# Fitting a nanobody to a Pseudomonas cupin

The site on this Pseudomonas cupin mixes hydrophobic side chains with acidic ones, across both helix and strand. A binder must cover the former without leaving the latter buried and unpaired. All structures and binding effects described here come from calculation rather than experiment.

Target sequence: MEMEKEAFLQLLAAEGFGTVVEVEREAFGTLDSHAHNFEAMALILHGSLVIHKSDGDFTYNSGDIFHLECNQPHSEVFGEHGVRYLVGRK

Starting nanobody: QVQLVESGGGLVQAGGSLRLSCAASERISVRSPAGWFRQAPGKEREFVAAIFGFGGLTDYADSVKGRFTISRDNNKNTISLQMNSLKPEDTAVYYCAAGGSGFVRGRNDNYDHWGQGTQVTVSS

Predicted structure:
Amino acid sequence: MEMEKEAFLQLLAAEGFGTVVEVEREAFGTLDSHAHNFEAMALILHGSLVIHKSDGDFTYNSGDIFHLECNQPHSEVFGEHGVRYLVGRK
Amino acid sequence: QVQLVESGGGLVQAGGSLRLSCAASERISVRSPAGWFRQAPGKEREFVAAIFGFGGLTDYADSVKGRFTISRDNNKNTISLQMNSLKPEDTAVYYCAAGGSGFVRGRNDNYDHWGQGTQVTVSS
């Protein structure tokens, strides 16, 4: 069952994620290894992405949630339909 | 250290119901998923159900959708699986899992903590 946006926004508020933005990425795009100075939690609204982390590669499809710790190194590969997701940051 | 202990397994006739319970020794973060997996003899462990954060975020394997209901009580540190309309093919050892990061359906994932399992046997 896909997660509803409203339930996800309530989770973000309960966990203290204040800044919420929507991100869209092009099909077959990539982002090389990087890290953020914030913690992120995101709901995939459409498409897919793969996140490469030190503990493995993780594929996220519509309805899935990814979580990245502050300063966590990762790279990203976007699926054949790109990806659109709603992300909270703190 | 979080420890998970399953209970509620047993022998039941087809069409019957069972409720599995999983008690955690410590609170599991609402940012972490919790779920149930199962393994029948000679088969790979397979996903059954998962729940994430607040109780409105759930996922089920197609084979159990409409028959099984996962729930989570964060105050009591328990995860439950209500299994209705049981079939012989539901026979398996059921494992509780919790912890990790993110919420991804249908994978034998990087859960931090696993229970030892409880046997469910459905007779025809």
């Amino acid at each position: 069952m896909e997660m509803e946006k409203e339930a996800f926004l309530q989770l973000l508020a309960a966990e203290g994620f204040g800044t919420v933005v929507e991100v869209e990425r092009e099909a077959f795009g990539t982002l090389d290894s990087h890290a953020h100075n914030f913690e992120a939690m995101a709901l995939i609204l459409h498409g897919s992405l793969v996140i490469h982390k030190s503990d493995g590669d993780f594929t996220y499809n519509s309805g899935d949630i990814f979580h990245l710790e502050c300063n966590q190194p990762h790279s990203e590969v976007f699926g054949e339909h790109g990806v659109r997701y709603l992300v909270g940051r703190k | 250290q979080v420890q998970l202990v399953e209970s509620g397994g047993g022998l039941v006739q087809a069409g019957g119901s069972l409720r599995l319970s999983c008690a955690a020794s410590e609170r599991i973060s609402v940012r972490s998923p919790a779920g149930w997996f199962r393994q029948a003899p000679g088969k790979e462990r397979e996903f059954v159900a998962a729940i994430f954060g607040f109780g409105g975020l759930t996922d089920y394997a197609d084979s159990v959708k409409g028959r099984f209901t996962i729930s989570r009580d964060n105050n009591k540190n328990t995860i439950s699986l209500q299994m209705n309309s049981l079939k012989p093919e539901d026979t398996a050892v059921y494992y509780c899992a919790a912890g990790g990061s993110g919420f991804v359906r249908g994978r034998n994932d990087n859960y931090d903590h696993w229970g030892q399992g409880t046997q469910v046997t459905v007779s025809s």

Numbering runs sequentially along each chain, without an antibody scheme. Each variant is made from, and compared with, the working design, meaning the best so far.

## F to N at position 52, F to V at position 54, F to A at position 103

In the binder's CDR2, F52 packs against target L11, M41 and I65, and F54 against L11 and A14. F103 in CDR3 lies on target I65, their backbones hydrogen-bonded. Owing to these mutations, the complex is predicted to weaken. No reliable pose emerges. Lost hydrophobic cover is a plausible cause, though no single ring can be blamed.

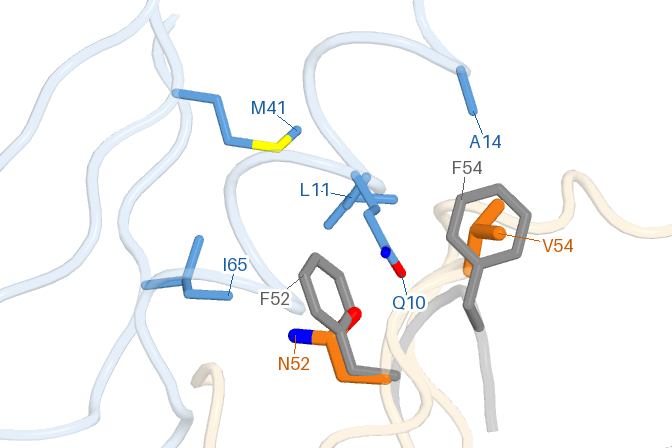
Mutations at 52 and 54 overlaid on the earlier pose near target L11, M41 and I65, with old side chains gray, new ones orange and target residues blue. The close-ups each come from a single predicted structure, whose polar contacts are dashed; the text follows the consensus of the predictions, so the two can differ.

## G to D at position 53

Binder G53, in CDR2, only grazes target L11. Should it become aspartate, recognition of the target is expected to deteriorate. The variant finds no dependable pose, perhaps because this spot needs glycine's small size or backbone freedom.

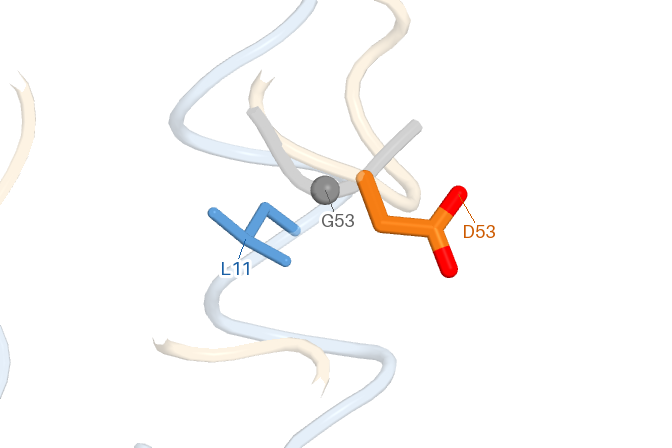
G to D at position 53, beside target L11.

## G to Q at position 56

Binder G56, also in CDR2, has no lasting target contact. Glutamine here is worth a look, because it greatly improves predicted binding. Q56 rests on target A7, probably extending coverage of the helix. Binder R31 also leaves target M41, reaching F17 and hydrogen-bonding to the E15 backbone. This variant becomes the working design.

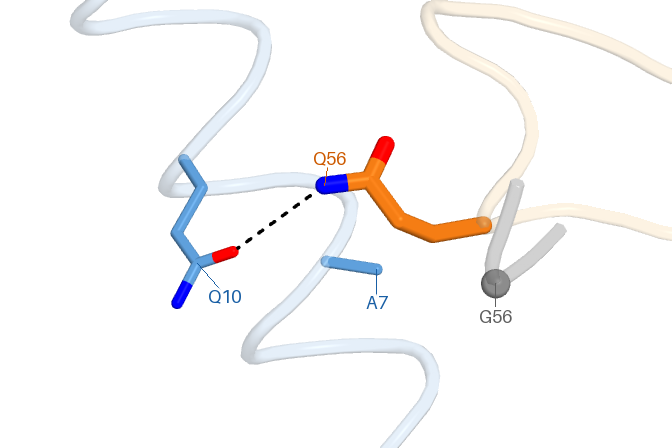
G to Q at position 56, with target A7 and Q10.

## S to Y at position 101, G to M at position 102, F to R at position 103

In CDR3, S101 hydrogen-bonds to target K53, G102 brushes I65, F66 and H67, and F103 holds I65. All told, this variant is predicted to bind much more weakly. It has no convincing pose. The larger side chains at 101 and 102 may crowd the target strand, or arginine may suit its hydrophobic I65 poorly.

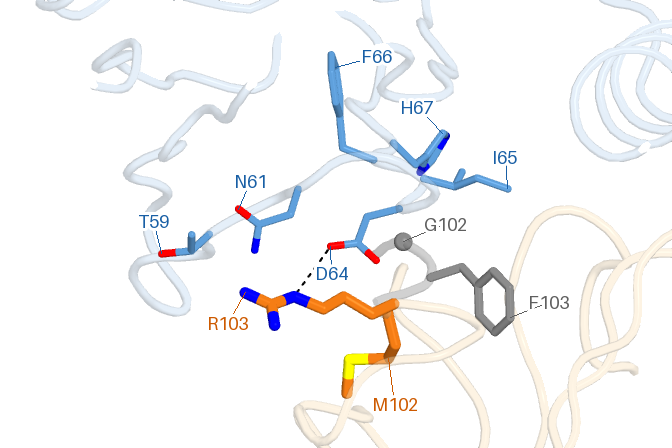
G to M at position 102 and F to R at position 103, near target D64 through H67.

## V to N at position 30

Binder V30, in CDR1, packs against target L11 and E15. With asparagine, the modelled complex stays about as stable as before. N30 gives up L11 but keeps E15 and hydrogen-bonds to it, apparently an even trade. The working design retains valine.

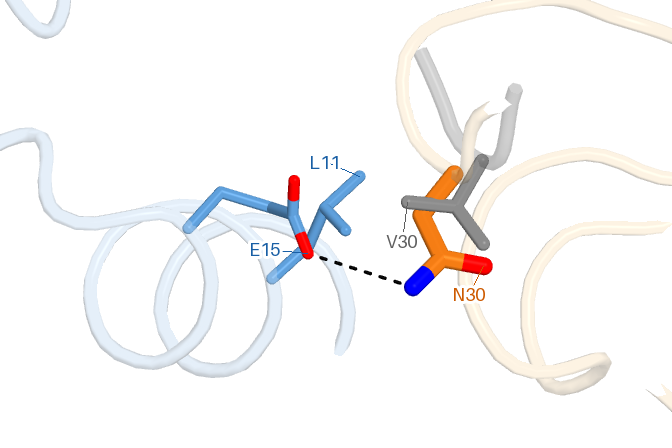
V to N at position 30, with target L11 and E15.

## V to T at position 104

Binder V104, in CDR3, contacts target Y60 and D64. Should it become threonine, predicted recognition continues essentially unaltered. T104, similar in shape, keeps Y60 but leaves D64. Binder R105 loses its backbone hydrogen bond to target D64, while binder R107 gains a salt bridge there. These and other shifts seem to cancel, and valine stays.

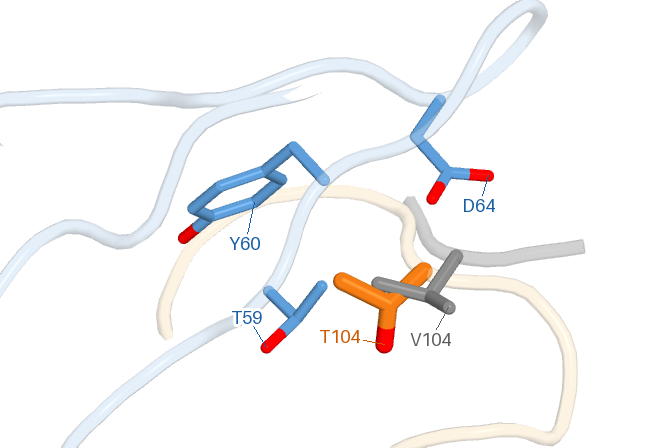
V to T at position 104, with target T59, Y60 and D64.

## L to Y at position 57, G to Y at position 102, F to W at position 103

Binder L57, in CDR2, lies against target E4 and A7, while G102 and F103 sit along the strand around I65. This aromatic set deserves attention because it severely impairs predicted binding. No trustworthy pose results. Each replacement is larger, so crowding is plausible, but its location is unresolved.

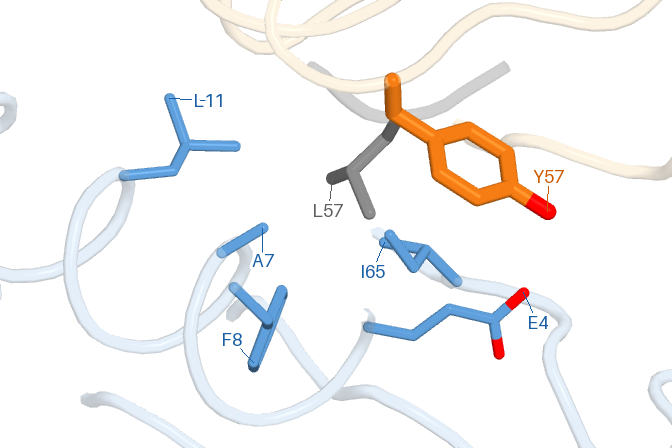
L to Y at position 57, near target E4, A7, F8, L11 and I65.

## R to T at position 31, F to G at position 52, R to L at position 105

Binder R31, in CDR1, forms salt bridges with target E15 and E39 and touches F17 and H67. F52 covers target L11, M41 and I65. R105, in CDR3, pairs with target E4 and hydrogen-bonds to G63 and D64. Altogether, the variant is expected to bind far more weakly. No firm pose appears, probably because several anchors disappear together.

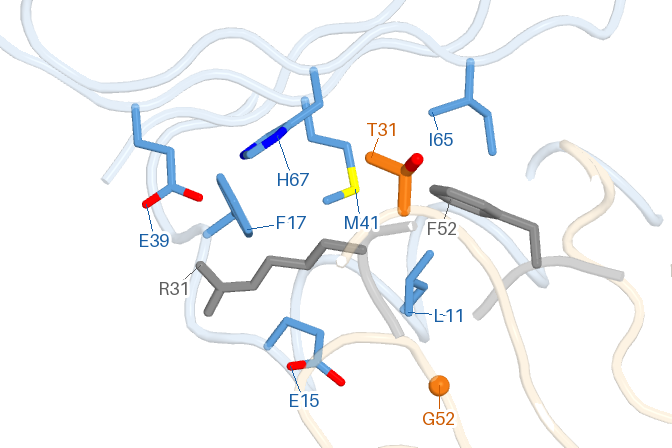
R to T at position 31 and F to G at position 52, near target L11, E15, M41 and I65.

## G to I at position 53

Binder G53 makes only glancing contact with target L11. Owing to isoleucine here, the predicted complex weakens sharply. Again there is no reliable pose. Since hydrophobic and acidic replacements both fare poorly, space or loop geometry is a likelier constraint than polarity.

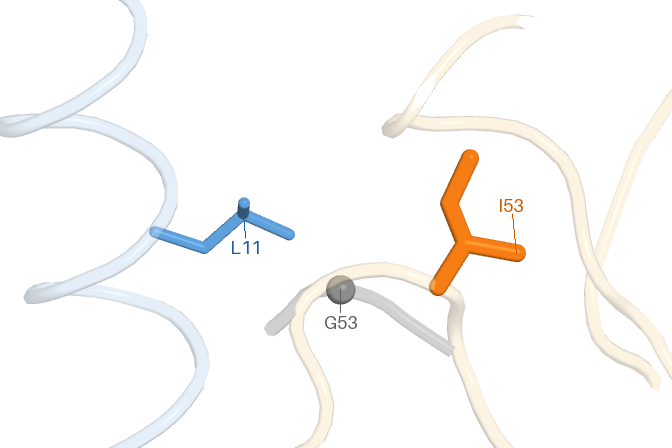
G to I at position 53, overlaid on the earlier pose beside target L11.

## R to Y at position 31

Binder R31 pairs with target E15 and E39, but also lies near the like charge of K90. Should tyrosine replace it, recognition is predicted to deteriorate. Y31 hydrogen-bonds to target E15 and K90 and packs against E15, F17, M41 and H67. The salt bridges vanish, and binder V30 loses target L11. The rigid ring may fit less well than its many contacts suggest.

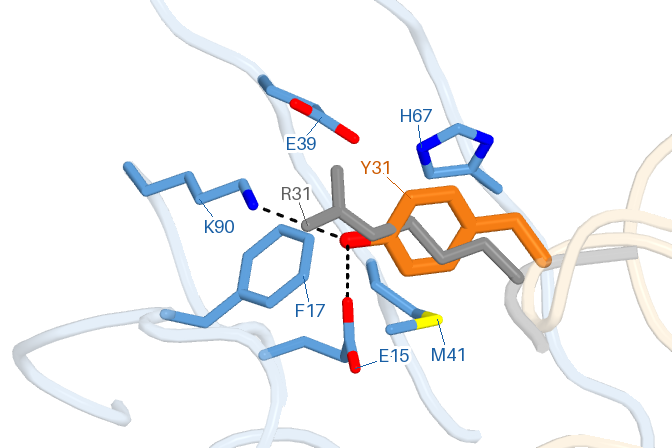
R to Y at position 31, among target E15, F17, E39, M41, H67 and K90.

## L to I at position 57, S to G at position 101, R to F at position 105

Binder L57 touches target E4 and A7, S101 bonds to K53, and R105 engages E4, G63 and D64. The combination is notable because it greatly impairs computed binding. No credible pose remains. Lost polar contacts from CDR3 may be responsible, though altered branching at 57 could contribute.

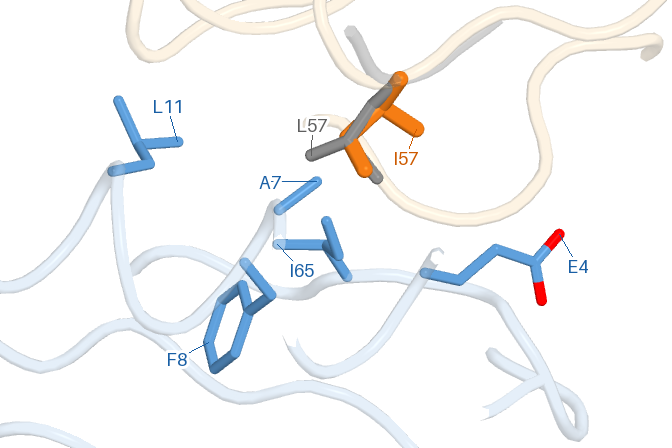
L to I at position 57, overlaid on the earlier pose near target E4, A7 and I65.

## R to G at position 105

Binder R105 forms a salt bridge with target E4 and hydrogen-bonds to the G63 backbone, while its own backbone bonds to D64. All told, the glycine variant is predicted to bind much more weakly. It lacks a dependable pose. This lone mutation suggests that the arginine side chain helps anchor CDR3, and glycine may also loosen the loop.

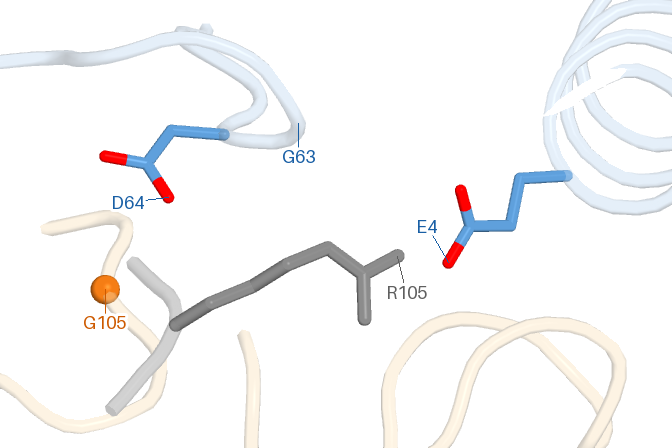
R to G at position 105, overlaid on the earlier pose with target E4, G63 and D64.

## R to L at position 31, A to S at position 34, N to R at position 110

Binder R31 sits between target E15, E39 and K90. A34, in CDR1, makes no persistent contact, and N110, in CDR3, rests on target F58. Owing to these mutations, the complex is predicted to strengthen.

L31 packs against target L11, E15, F17, M41 and H67, exchanging salt bridges for hydrophobic contact and removing the like charge near K90. R110 keeps target F58 and adds a hydrogen bond to the D57 backbone, while S34 stays out of contact. Better packing and the new bond may both help, but their shares cannot be separated. All three mutations enter the working design.

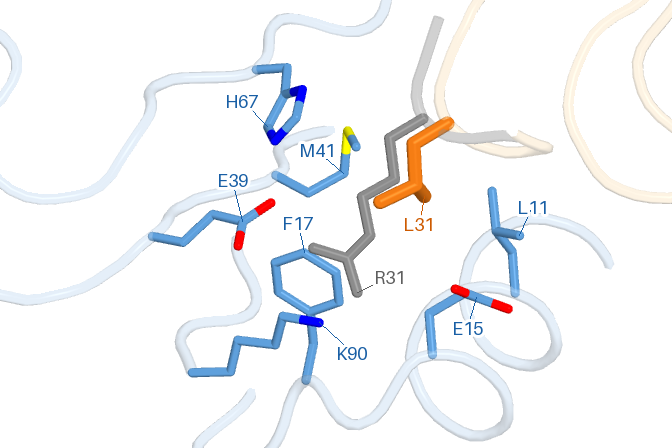
R to L at position 31, among target L11, E15, F17, M41 and H67.

## F to Y at position 54, V to T at position 104, R to N at position 105

Binder F54 covers target L11 and A14, V104 touches Y60 and D64, and R105 bonds to G63 and D64. Should these mutations be made, predicted recognition deteriorates markedly. Y54 keeps its packing and adds a hydrogen bond to target E15, and T104 adds contact with T59, but N105 merely skims D64. Because threonine was tolerated earlier and glycine at 105 was costly, losing arginine is the leading suspect, although Y54 is untested alone.

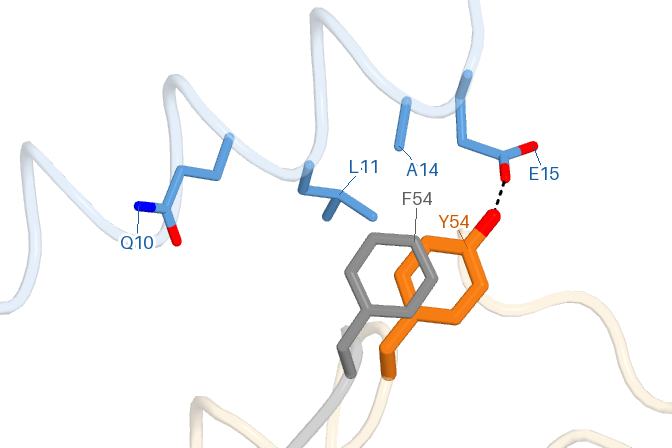
F to Y at position 54, with target Q10, L11, A14 and E15.

## G to A at position 102, R to H at position 105, R to S at position 110

Binder G102 brushes target I65 through H67, R105 holds G63 and D64, and R110 engages D57 and F58. This set merits a look because it impairs predicted binding. A102 packs against target Y60 and H105 preserves the hydrogen bonds to G63 and D64. However, S110 has no steady contact, and binder L31 loses target H67. Those losses may explain the decline, though no mutation is isolated.

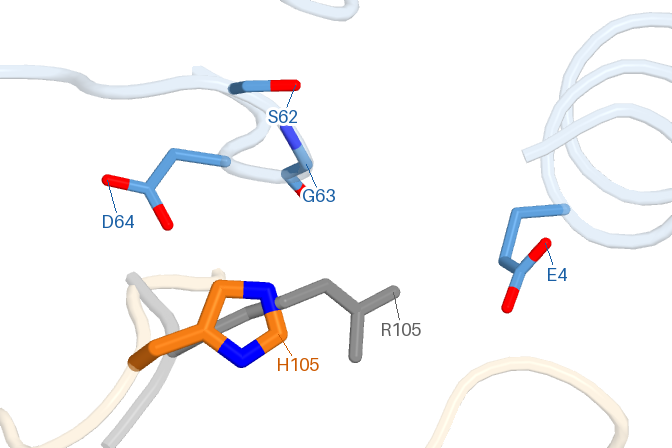
R to H at position 105, with target E4, S62, G63 and D64.

## V to W at position 30, Q to W at position 56, L to Y at position 57

All three binder residues face the helical region, with V30 on target L11 and E15, Q56 on A7, and L57 on E4 and A7. Overall, this variant is expected to bind far more weakly. No reliable pose forms, suggesting that the surface cannot accommodate so much added bulk at once.

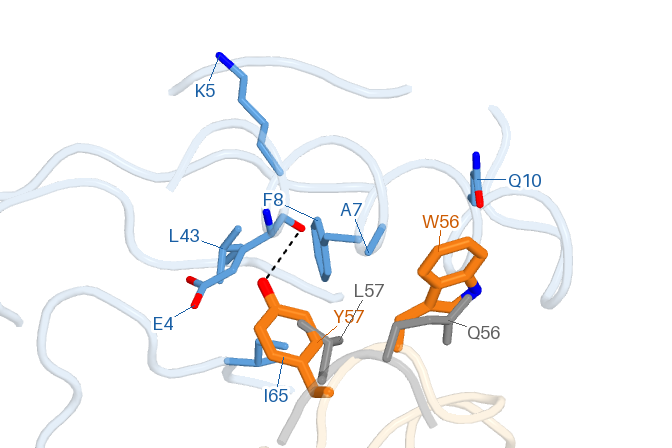
Q to W at position 56 and L to Y at position 57, near target E4, A7, F8 and Q10.

## What this target asks of a binder

The best design carries L31, S34, Q56 and R110. It is predicted to bind far better than the starting nanobody, with moderate confidence in the modelled interface.

Final sequence: QVQLVESGGGLVQAGGSLRLSCAASERISVLSPSGWFRQAPGKEREFVAAIFGFGQLTDYADSVKGRFTISRDNNKNTISLQMNSLKPEDTAVYYCAAGGSGFVRGRNDRYDHWGQGTQVTVSS

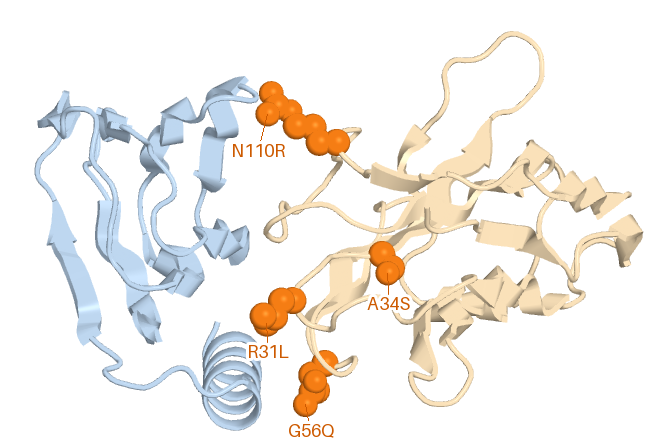
The final complex, with the target pale blue, the binder pale orange and side chains that differ from the start as orange spheres.

The predictions favor hydrophobic cover over target L11, A14, F17, M41 and I65, supplied by binder L31, F52 and F54. Binder Q56 and L57 extend that cover to target A7, and glutamine at 56 is the one gain traced to a single mutation. Along the target's strands, the models favor binder F103 paired with I65, R105 bonded to G63 and D64, and R110 reaching D57 and F58. Support for several of these choices comes only from combined mutations.

Binder positions 30 and 104 appear to tolerate modest polar replacements. The predictions argue against replacing G53, removing R105, placing tyrosine at 31, or stripping or adding several aromatic rings at once. An extra hydrogen bond seems of little value when it comes at the cost of existing packing or anchors.